User: The target is a cystatin domain-containing protein from Fagaceae: MKALNCFYLLSLLTLSLYATAMGGTGVFLDKGGWQPIRDVKDPFIQTLGWISVTQHNKRTGPPLSFVEVFKADIRKDKGTYYRVDLTAKDRLVSKKYQAIILELEEGLDLMSFTPLGR

The starting nanobody is: QVQLVESGGGLVQAGGSLRLSCAASGAFFNINAVTWFRQAPGKEREFVAAVLQSRPIKTYLPSVKGRFTISRDNAKNTVYLQMSSLKPEDTAVYYCGGLLVTRGETPKYYEYWGQGTQVTVSS

Backbone model:
């Protein structure tokens, strides 16, 4: 490495060790970070996707039609957060979205609903 | 072919009660979740309540919490919305939507909606 010095090399090593400590998923984890849900087809996980689309569709206009959840993650922090990646049809065109849902003792709360990159 | 049919609507005085039903009919599907919405004339569709099969989780619109209770009877493939302490502001067409699931090793999920039932609360 040209121009390499102790501080630069230490930064690269720190980043590499940090990525390894994150369990090799490429996800940056902190206390109570996201963990993958293995059984995406679980009825509860599919319901989370559907509820997310249904709550997103509260306003008038052409609503999205839920298709499926194809990836999901869980995070526990003062409640249980679910992050679901789902397919829904905008009219006849399938598009992908990510929803974050908070589960509390008394219910579910849709925290965000955003398009995934094309 | 599967249908969701709402029933139990009607005219009631303020302070009164009604029980709505959302019944699934037809083929080999299980109700996985049910959501109730309502829409008054000239207003946007409003979420009311939801119940899930896999957990005892019930979610309510804040303004109906403590007055409405959602429940399910899996043997009858029916979800109920018990509405108490009704107010004129609760007047709307109430719709149920359901996420149904096929039986088997590779479950498939299907969304269905009912045609609605009118609830009218007089003052």
């Amino acid at each position: 490495m040209k121009a390499l010095n102790c501080f630069y090399l230490l930064s690269l090593l720190t980043l590499s060790l940090y990525a390894t400590a994150m369990g090799g998923t490429g996800v940056f984890l902190d206390k109570g970070g996201w963990q993958p849900i293995r059984d995406v087809k679980d009825p509860f996980i599919q319901t989370l996707g559907w509820i997310s689309v249904t709550q997103h569709n509260k306003r008038t206009g052409p609503p999205l039609s839920f298709v499926e959840v194809f990836k999901a993650d869980i995070r526990k922090d003062k409640g249980t957060y679910y992050r679901v990646d789902l397919t829904a049809k905008d009219r006849l065109v399938s598009k992908k979205y990510q929803a974050i849902i908070l589960e509390l003792e008394e219910g579910l709360d849709l925290m965000s609903f955003t398009p995934l990159g094309r | 072919q599967v249908q969701l049919v709402e029933s139990g609507g009607g005219l009631v005085q303020a302070g009164g009660s009604l029980r709505l039903s959302c019944a699934a009919s037809g083929a080999f599907f299980n109700i996985n979740a049910v959501t109730w919405f309502r829409q008054a004339p000239g207003k946007e569709r409003e979420f009311v309540a939801a119940v899930l099969q896999s957990r005892p989780i019930k979610t309510y619109l804040p303004s109906v919490k403590g007055r409405f209770t959602i429940s399910r009877d899996n043997a009858k493939n029916t979800v109920y919305l018990q509405m108490s302490s009704l107010k004129p502001e609760d007047t709307a067409v109430y719709y149920c939507g359901g996420l149904l699931v096929t039986r088997g090793e590779t479950p498939k999920y299907y969304e269905y909606w009912g045609q609605g039932t009118q609830v009218t609360v007089s003052s």

Where do they meet?

Expert: The site centers on a target helix bearing Pro43, Phe44, Thr47, Trp50 and Thr54, beside a stretch from Glu103 to Asp109. The binder's CDR2 covers target Phe44 and Leu108, while CDR1 and CDR3 meet Thr47 and Trp50. Numbering is sequential along each chain, not by an antibody scheme. All structures and outcomes here are computed predictions, with no binding measured.

User: What does the first trial, I57E/P107L in the binder, do?

Expert: It is predicted to weaken binding, so the start remains the incumbent. Binder Ile57 rests on target Phe44, Glu103, Gly107 and Leu108, and Pro107 grazes target Lys41. The variant has no reliable pose, but a carboxylate plausibly suits that greasy, acid-edged patch poorly.

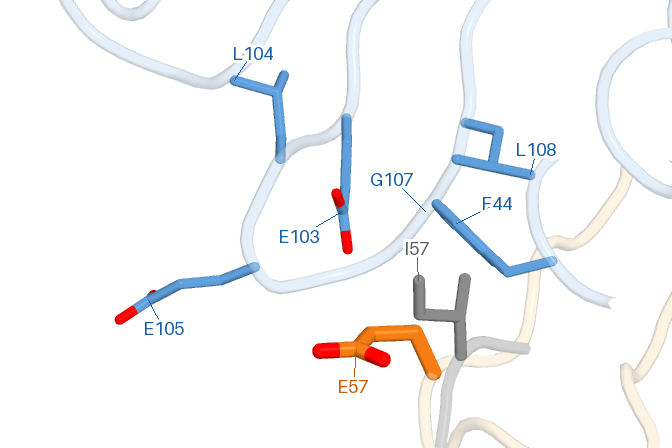
I57E overlaid on the earlier pose near target Phe44, Glu103 and Leu108, with the old side chain gray, the new orange and target residues blue. The close-ups each come from a single predicted structure, whose polar contacts are dashed; a bond that most other predictions lack is treated as absent in the text.

User: And I57L alone?

Expert: Predicted binding strengthens greatly, making this the incumbent. Leucine keeps target Phe44, Glu103 and Leu108 and trades Gly107 for Glu106. Binder Lys58 gains a backbone hydrogen bond to target Glu106, Phe47 reaches target Thr54, and Lys65 pairs with target Asp109. Leucine's different branching may seat the loop better.

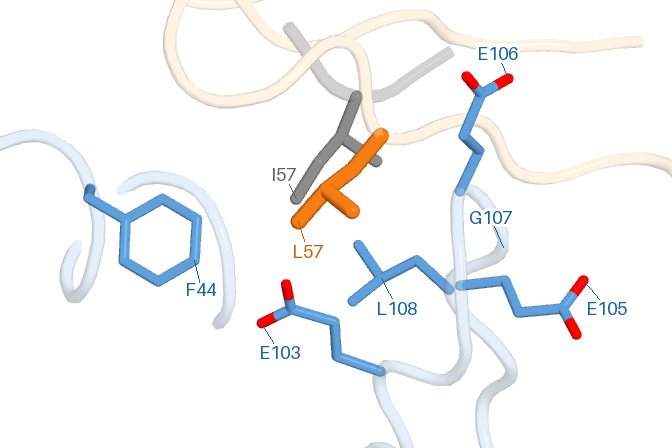
I57L beside target Phe44, Glu103, Glu106 and Leu108.

User: What about T35S/K58P/G104S/Y109K?

Expert: The set is predicted to weaken binding sharply and is dropped. The pose shifts, and binder position 58 loses its backbone bonds to target Glu106 and Leu108, perhaps because proline has no amide hydrogen. Binder Lys109 also lacks tyrosine's hydrogen bond to target Gln46, so blame cannot be assigned to one swap.

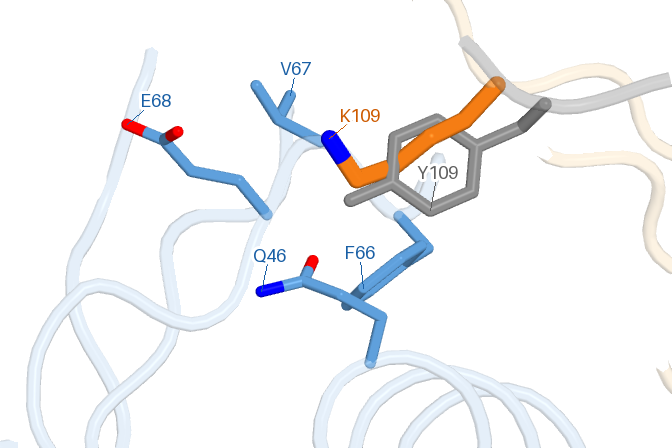
Y109K near target Gln46, Phe66 and Glu68.

User: How does N32G/S54N fare?

Expert: Binding is predicted to be much weaker, and the incumbent stays. Both original side chains only brush the target, yet the binder moves and its Leu57 and Lys58 lose target Glu106. Altered loop shape could be responsible.

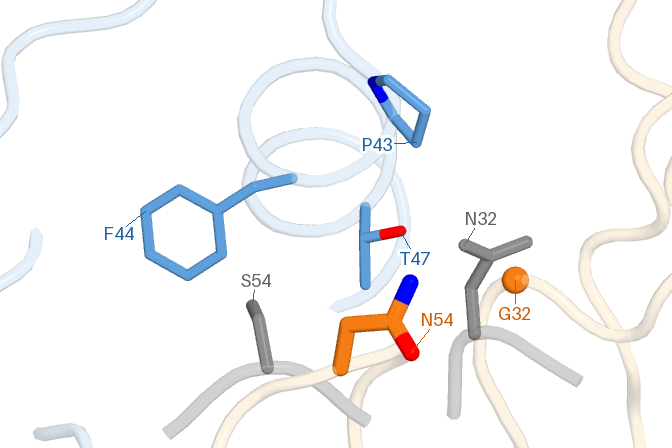
N32G/S54N near target Pro43, Phe44 and Thr47.

User: And S54H/P107I?

Expert: This pair is predicted to strengthen binding and becomes the incumbent. Binder His54 makes no stable contact, and Ile107 lies against target Lys41 as proline did. Any benefit may be indirect: binder Arg103 gains a salt bridge to target Asp39, although Lys65 loses its own.

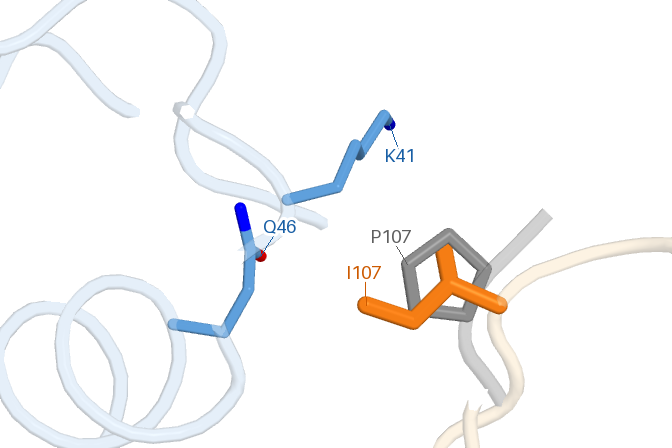
P107I near target Lys41 and Gln46.

User: What happens with R55A/G98M/L99Y/V101W?

Expert: A large weakening of binding is predicted, so it is set aside. No dependable pose emerges. Alanine cannot reproduce binder Arg55's salt bridge to target Glu103, and the three bulkier residues may crowd the target helix between Pro43 and Trp50.

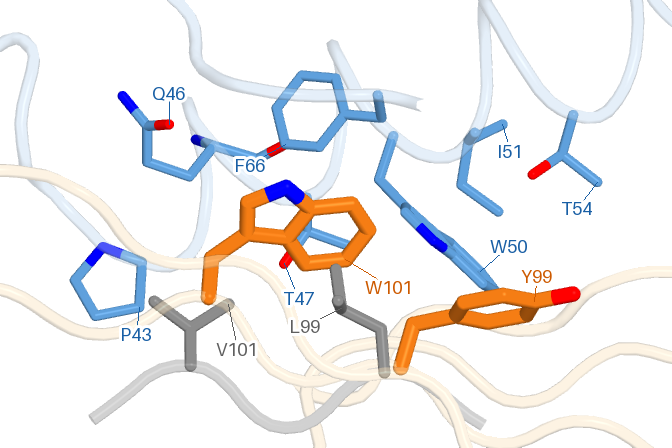
V101W and L99Y overlaid on the earlier pose near target Pro43, Thr47 and Trp50.

User: What about K58Y/R103T?

Expert: It is predicted to weaken binding, leaving the incumbent in place. Binder Tyr58 preserves the backbone bonds, while Thr103 still touches target Lys41 and Pro43 but gives up the salt bridge to Asp39, a possible cause.

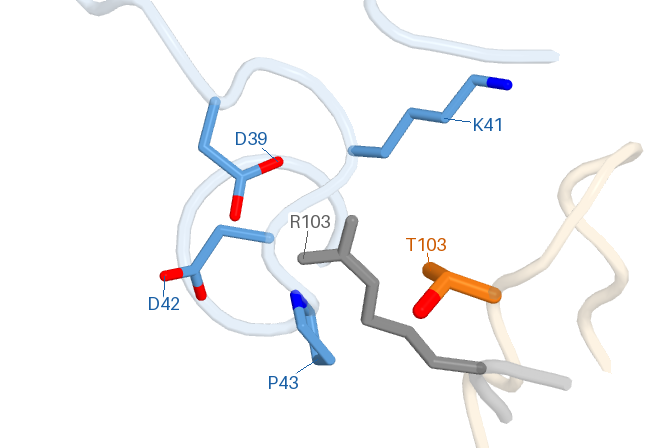
R103T near target Asp39, Lys41 and Pro43.

User: Does T106P matter?

Expert: Predicted binding is about the same, and the swap is not kept. Neither threonine nor proline holds a lasting target contact here, despite some reshuffling elsewhere.

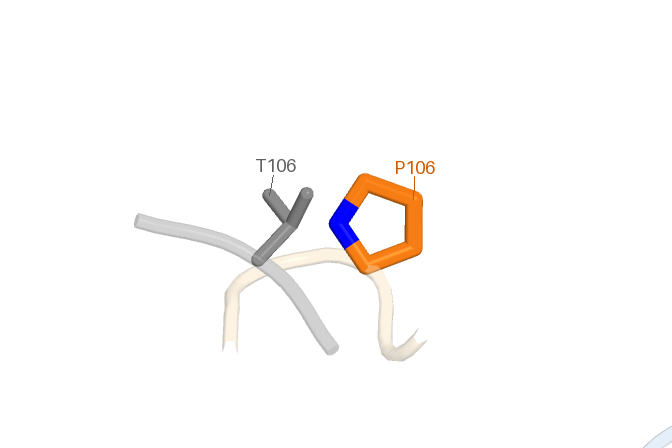
T106P, with no target residue close enough to draw.

User: And P56G/K108E?

Expert: Together they are predicted to strengthen binding, giving a new incumbent. Binder position 56 still skims target Glu106, and 108 stays free of stable contacts. Binder Ile107 gains target Gln46, but it did so in the previous two trials too, so the contacts leave this unexplained.

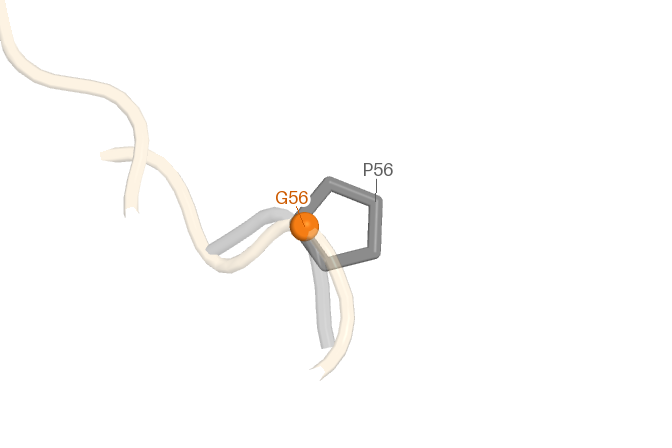
P56G, with no target residue near enough to show.

User: What does K58H/L99V/V101L/I107R do?

Expert: The prediction is weaker binding, so it goes no further. Binder His58 keeps the backbone bonds but loses lysine's salt bridge to target Glu106. The shorter Val99 lets go of target Thr47, Leu101 moves from target Pro43 to Gln46 and Thr47, and Arg107 leaves target Lys41 and Gln46 for Glu68. Any of these could contribute.

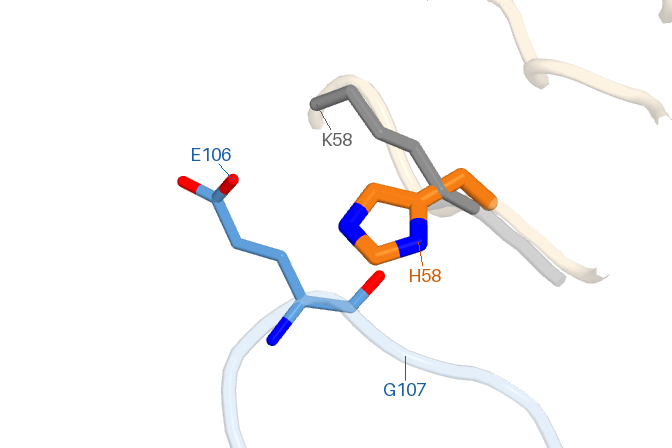
K58H beside target Glu106 and Gly107.

User: How about Y109L?

Expert: It leaves predicted binding essentially unchanged, and the incumbent stands. Leucine retains target Phe66 but loses tyrosine's packing and hydrogen bond with Gln46, suggesting that those are dispensable.

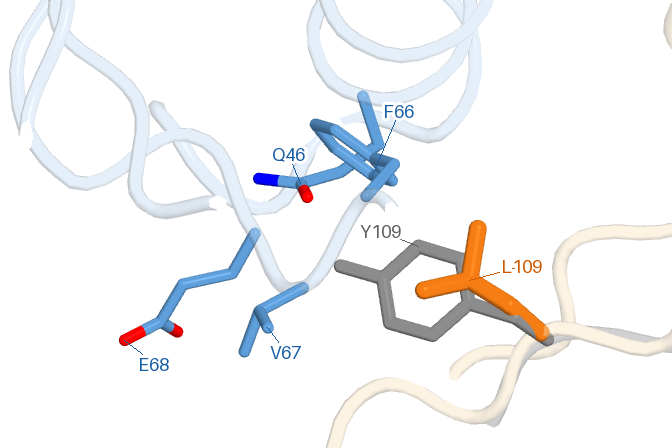
Y109L near target Gln46 and Phe66.

User: And L57H/V101L?

Expert: These are predicted to weaken binding substantially and are discarded. Binder His57 hydrogen-bonds to target Glu103 but loses Phe44 and Glu106, while Leu101 adds contacts with target Gln46 and Thr47. The new polar bond may be poor compensation for lost hydrophobic packing, though neither swap is isolated.

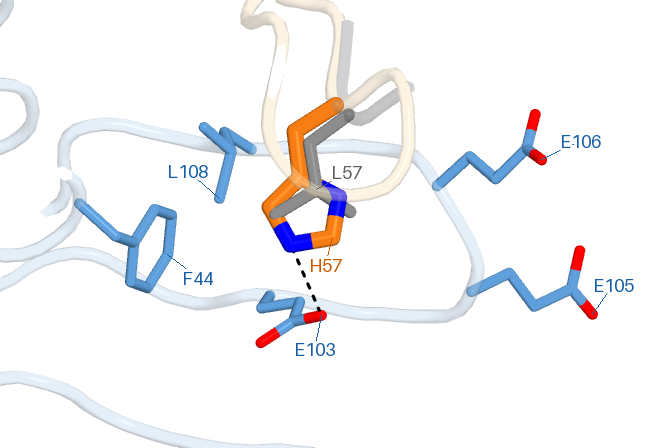
L57H near target Phe44, Glu103 and Leu108.

User: What comes of L52F/L57D/K58M/T59Y?

Expert: Binding is predicted to weaken, so the incumbent holds. In a shifted pose, binder Phe52 loses target Ile51 and Leu108, Asp57 disengages, and Met58 lacks the backbone bonds. Binder Tyr59 takes over Leu57's partners, apparently without making up the loss.

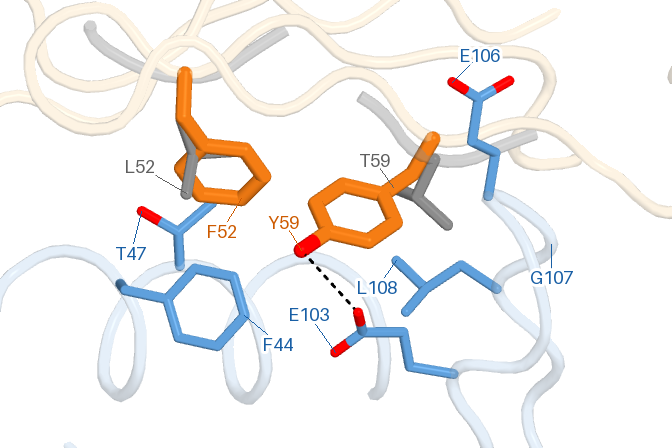
T59Y and L52F near target Phe44, Thr47 and Leu108, with the old binder overlaid on the new pose.

User: What about R55Y/Y109D?

Expert: Predicted binding weakens markedly, and neither is kept. The pose moves, with binder position 55 losing its salt bridge to target Glu103 and 109 losing target Gln46 and Phe66. Because leucine is tolerated at 109 without Gln46, the salt bridge or Phe66 packing is the likelier cost.

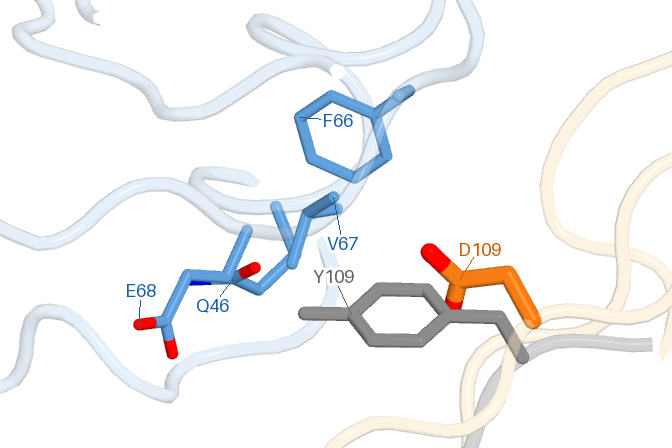
Y109D near target Gln46, Phe66 and Glu68.

User: And N32V by itself?

Expert: That swap is predicted to weaken binding and is rejected. Valine brushes target Pro43 and Thr47 just as asparagine does, but binder Leu99 loses target Thr47. Its branched, nonpolar side chain may disturb the neighboring loop.

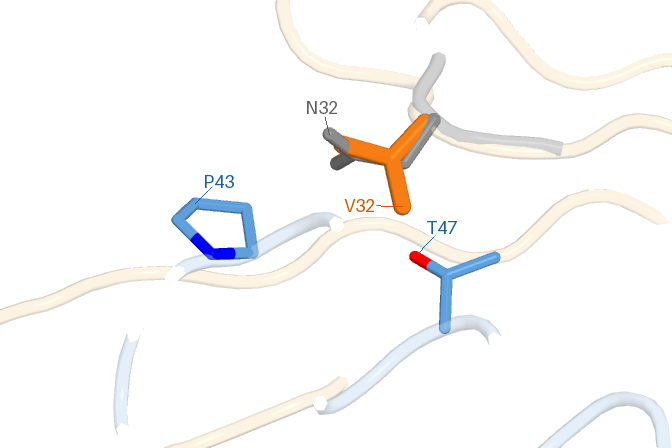
N32V near target Pro43 and Thr47.

User: What does N32D/K58T/T102I/Y110P give?

Expert: It is predicted to strengthen binding and takes over as incumbent. Binder Asp32 keeps the same light contacts, and Thr58 retains the backbone bonds without lysine's salt bridge. Binder Ile102 and Pro110 make no stable contacts but may reshape CDR3: Thr106 now meets target Phe66, and Glu108 packs against and hydrogen-bonds to target Trp50. Binder Arg103's bridge to target Asp39 disappears, so it seems inessential.

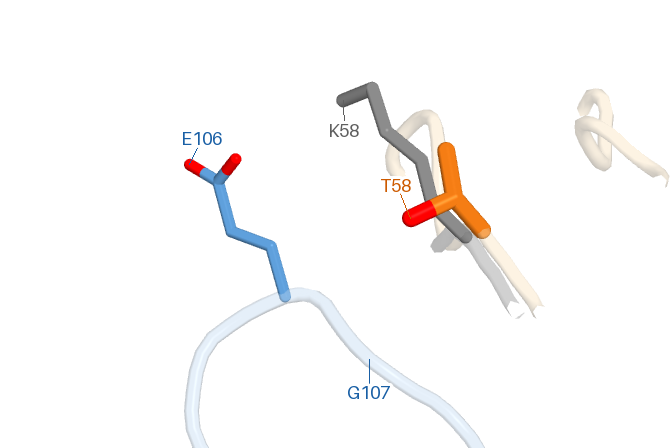
K58T beside target Glu106 and Gly107.

User: And L99Q/T106S?

Expert: The pair is predicted to weaken binding greatly and is not adopted. Binder Gln99 keeps target Trp50 but loses Thr47, Ser106 loses target Phe66, and Glu108 comes away from target Trp50. Both swaps remove nonpolar surface, which probably loosens CDR3.

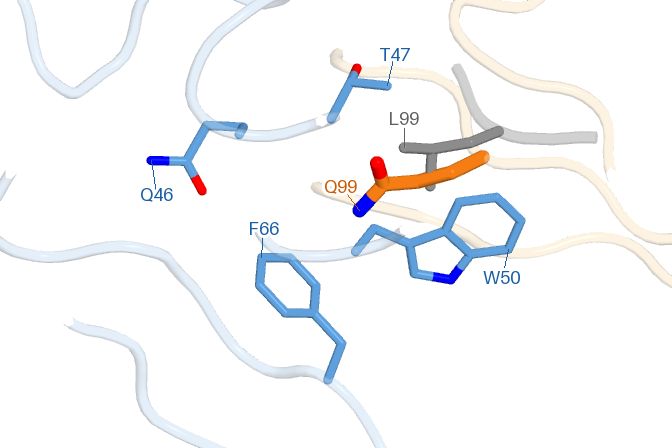
L99Q near target Thr47 and Trp50.

User: Which design is best overall?

Expert: The incumbent carrying N32D/S54H/P56G/I57L/K58T/T102I/P107I/K108E/Y110P has a confidently modelled interface and is predicted to bind far more strongly than the start.

Its sequence is: QVQLVESGGGLVQAGGSLRLSCAASGAFFNIDAVTWFRQAPGKEREFVAAVLQHRGLTTYLPSVKGRFTISRDNAKNTVYLQMSSLKPEDTAVYYCGGLLVIRGETIEYPEYWGQGTQVTVSS

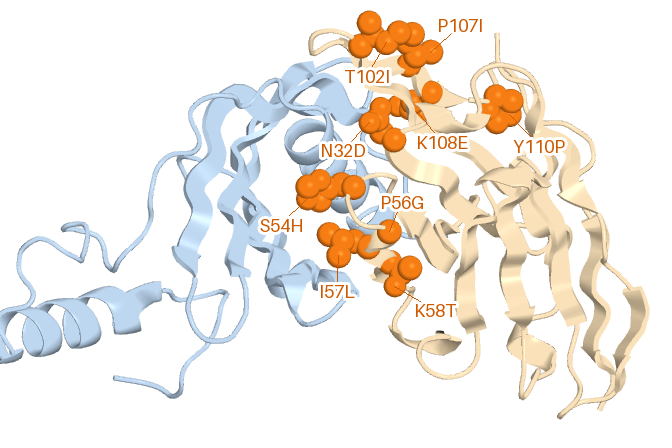
The final complex, with the target pale blue, the binder pale orange and side chains that differ from the start as orange spheres.

User: What does this target want from a binder?

Expert: The predictions favor aliphatic cover for target Phe44 and Leu108, supplied by binder Leu52 and Leu57, with Leu57 the only gain traced to a single swap. Beside them, binder Arg55 pairs with target Glu103, and position 58 bonds to target Glu106 and Leu108 through its backbone, which seems to matter more than its charge.

Along the target helix, they favor binder Leu99 across Thr47 and Trp50, Val101 at Pro43, and Glu108 at Trp50, with Thr106 reaching target Phe66. Framework Phe37 and Phe47 cover target Thr54, while binder Glu46 and Lys65 pair with target Arg59 and Asp109. Binder position 32 fares best with asparagine or aspartate, and 109 accepts tyrosine or leucine.

They disfavor valine at binder position 32. Mostly on the evidence of combined swaps, they also argue against polar or acidic residues at 57, proline at 58, charge at 109, and replacing Arg55 or Leu99.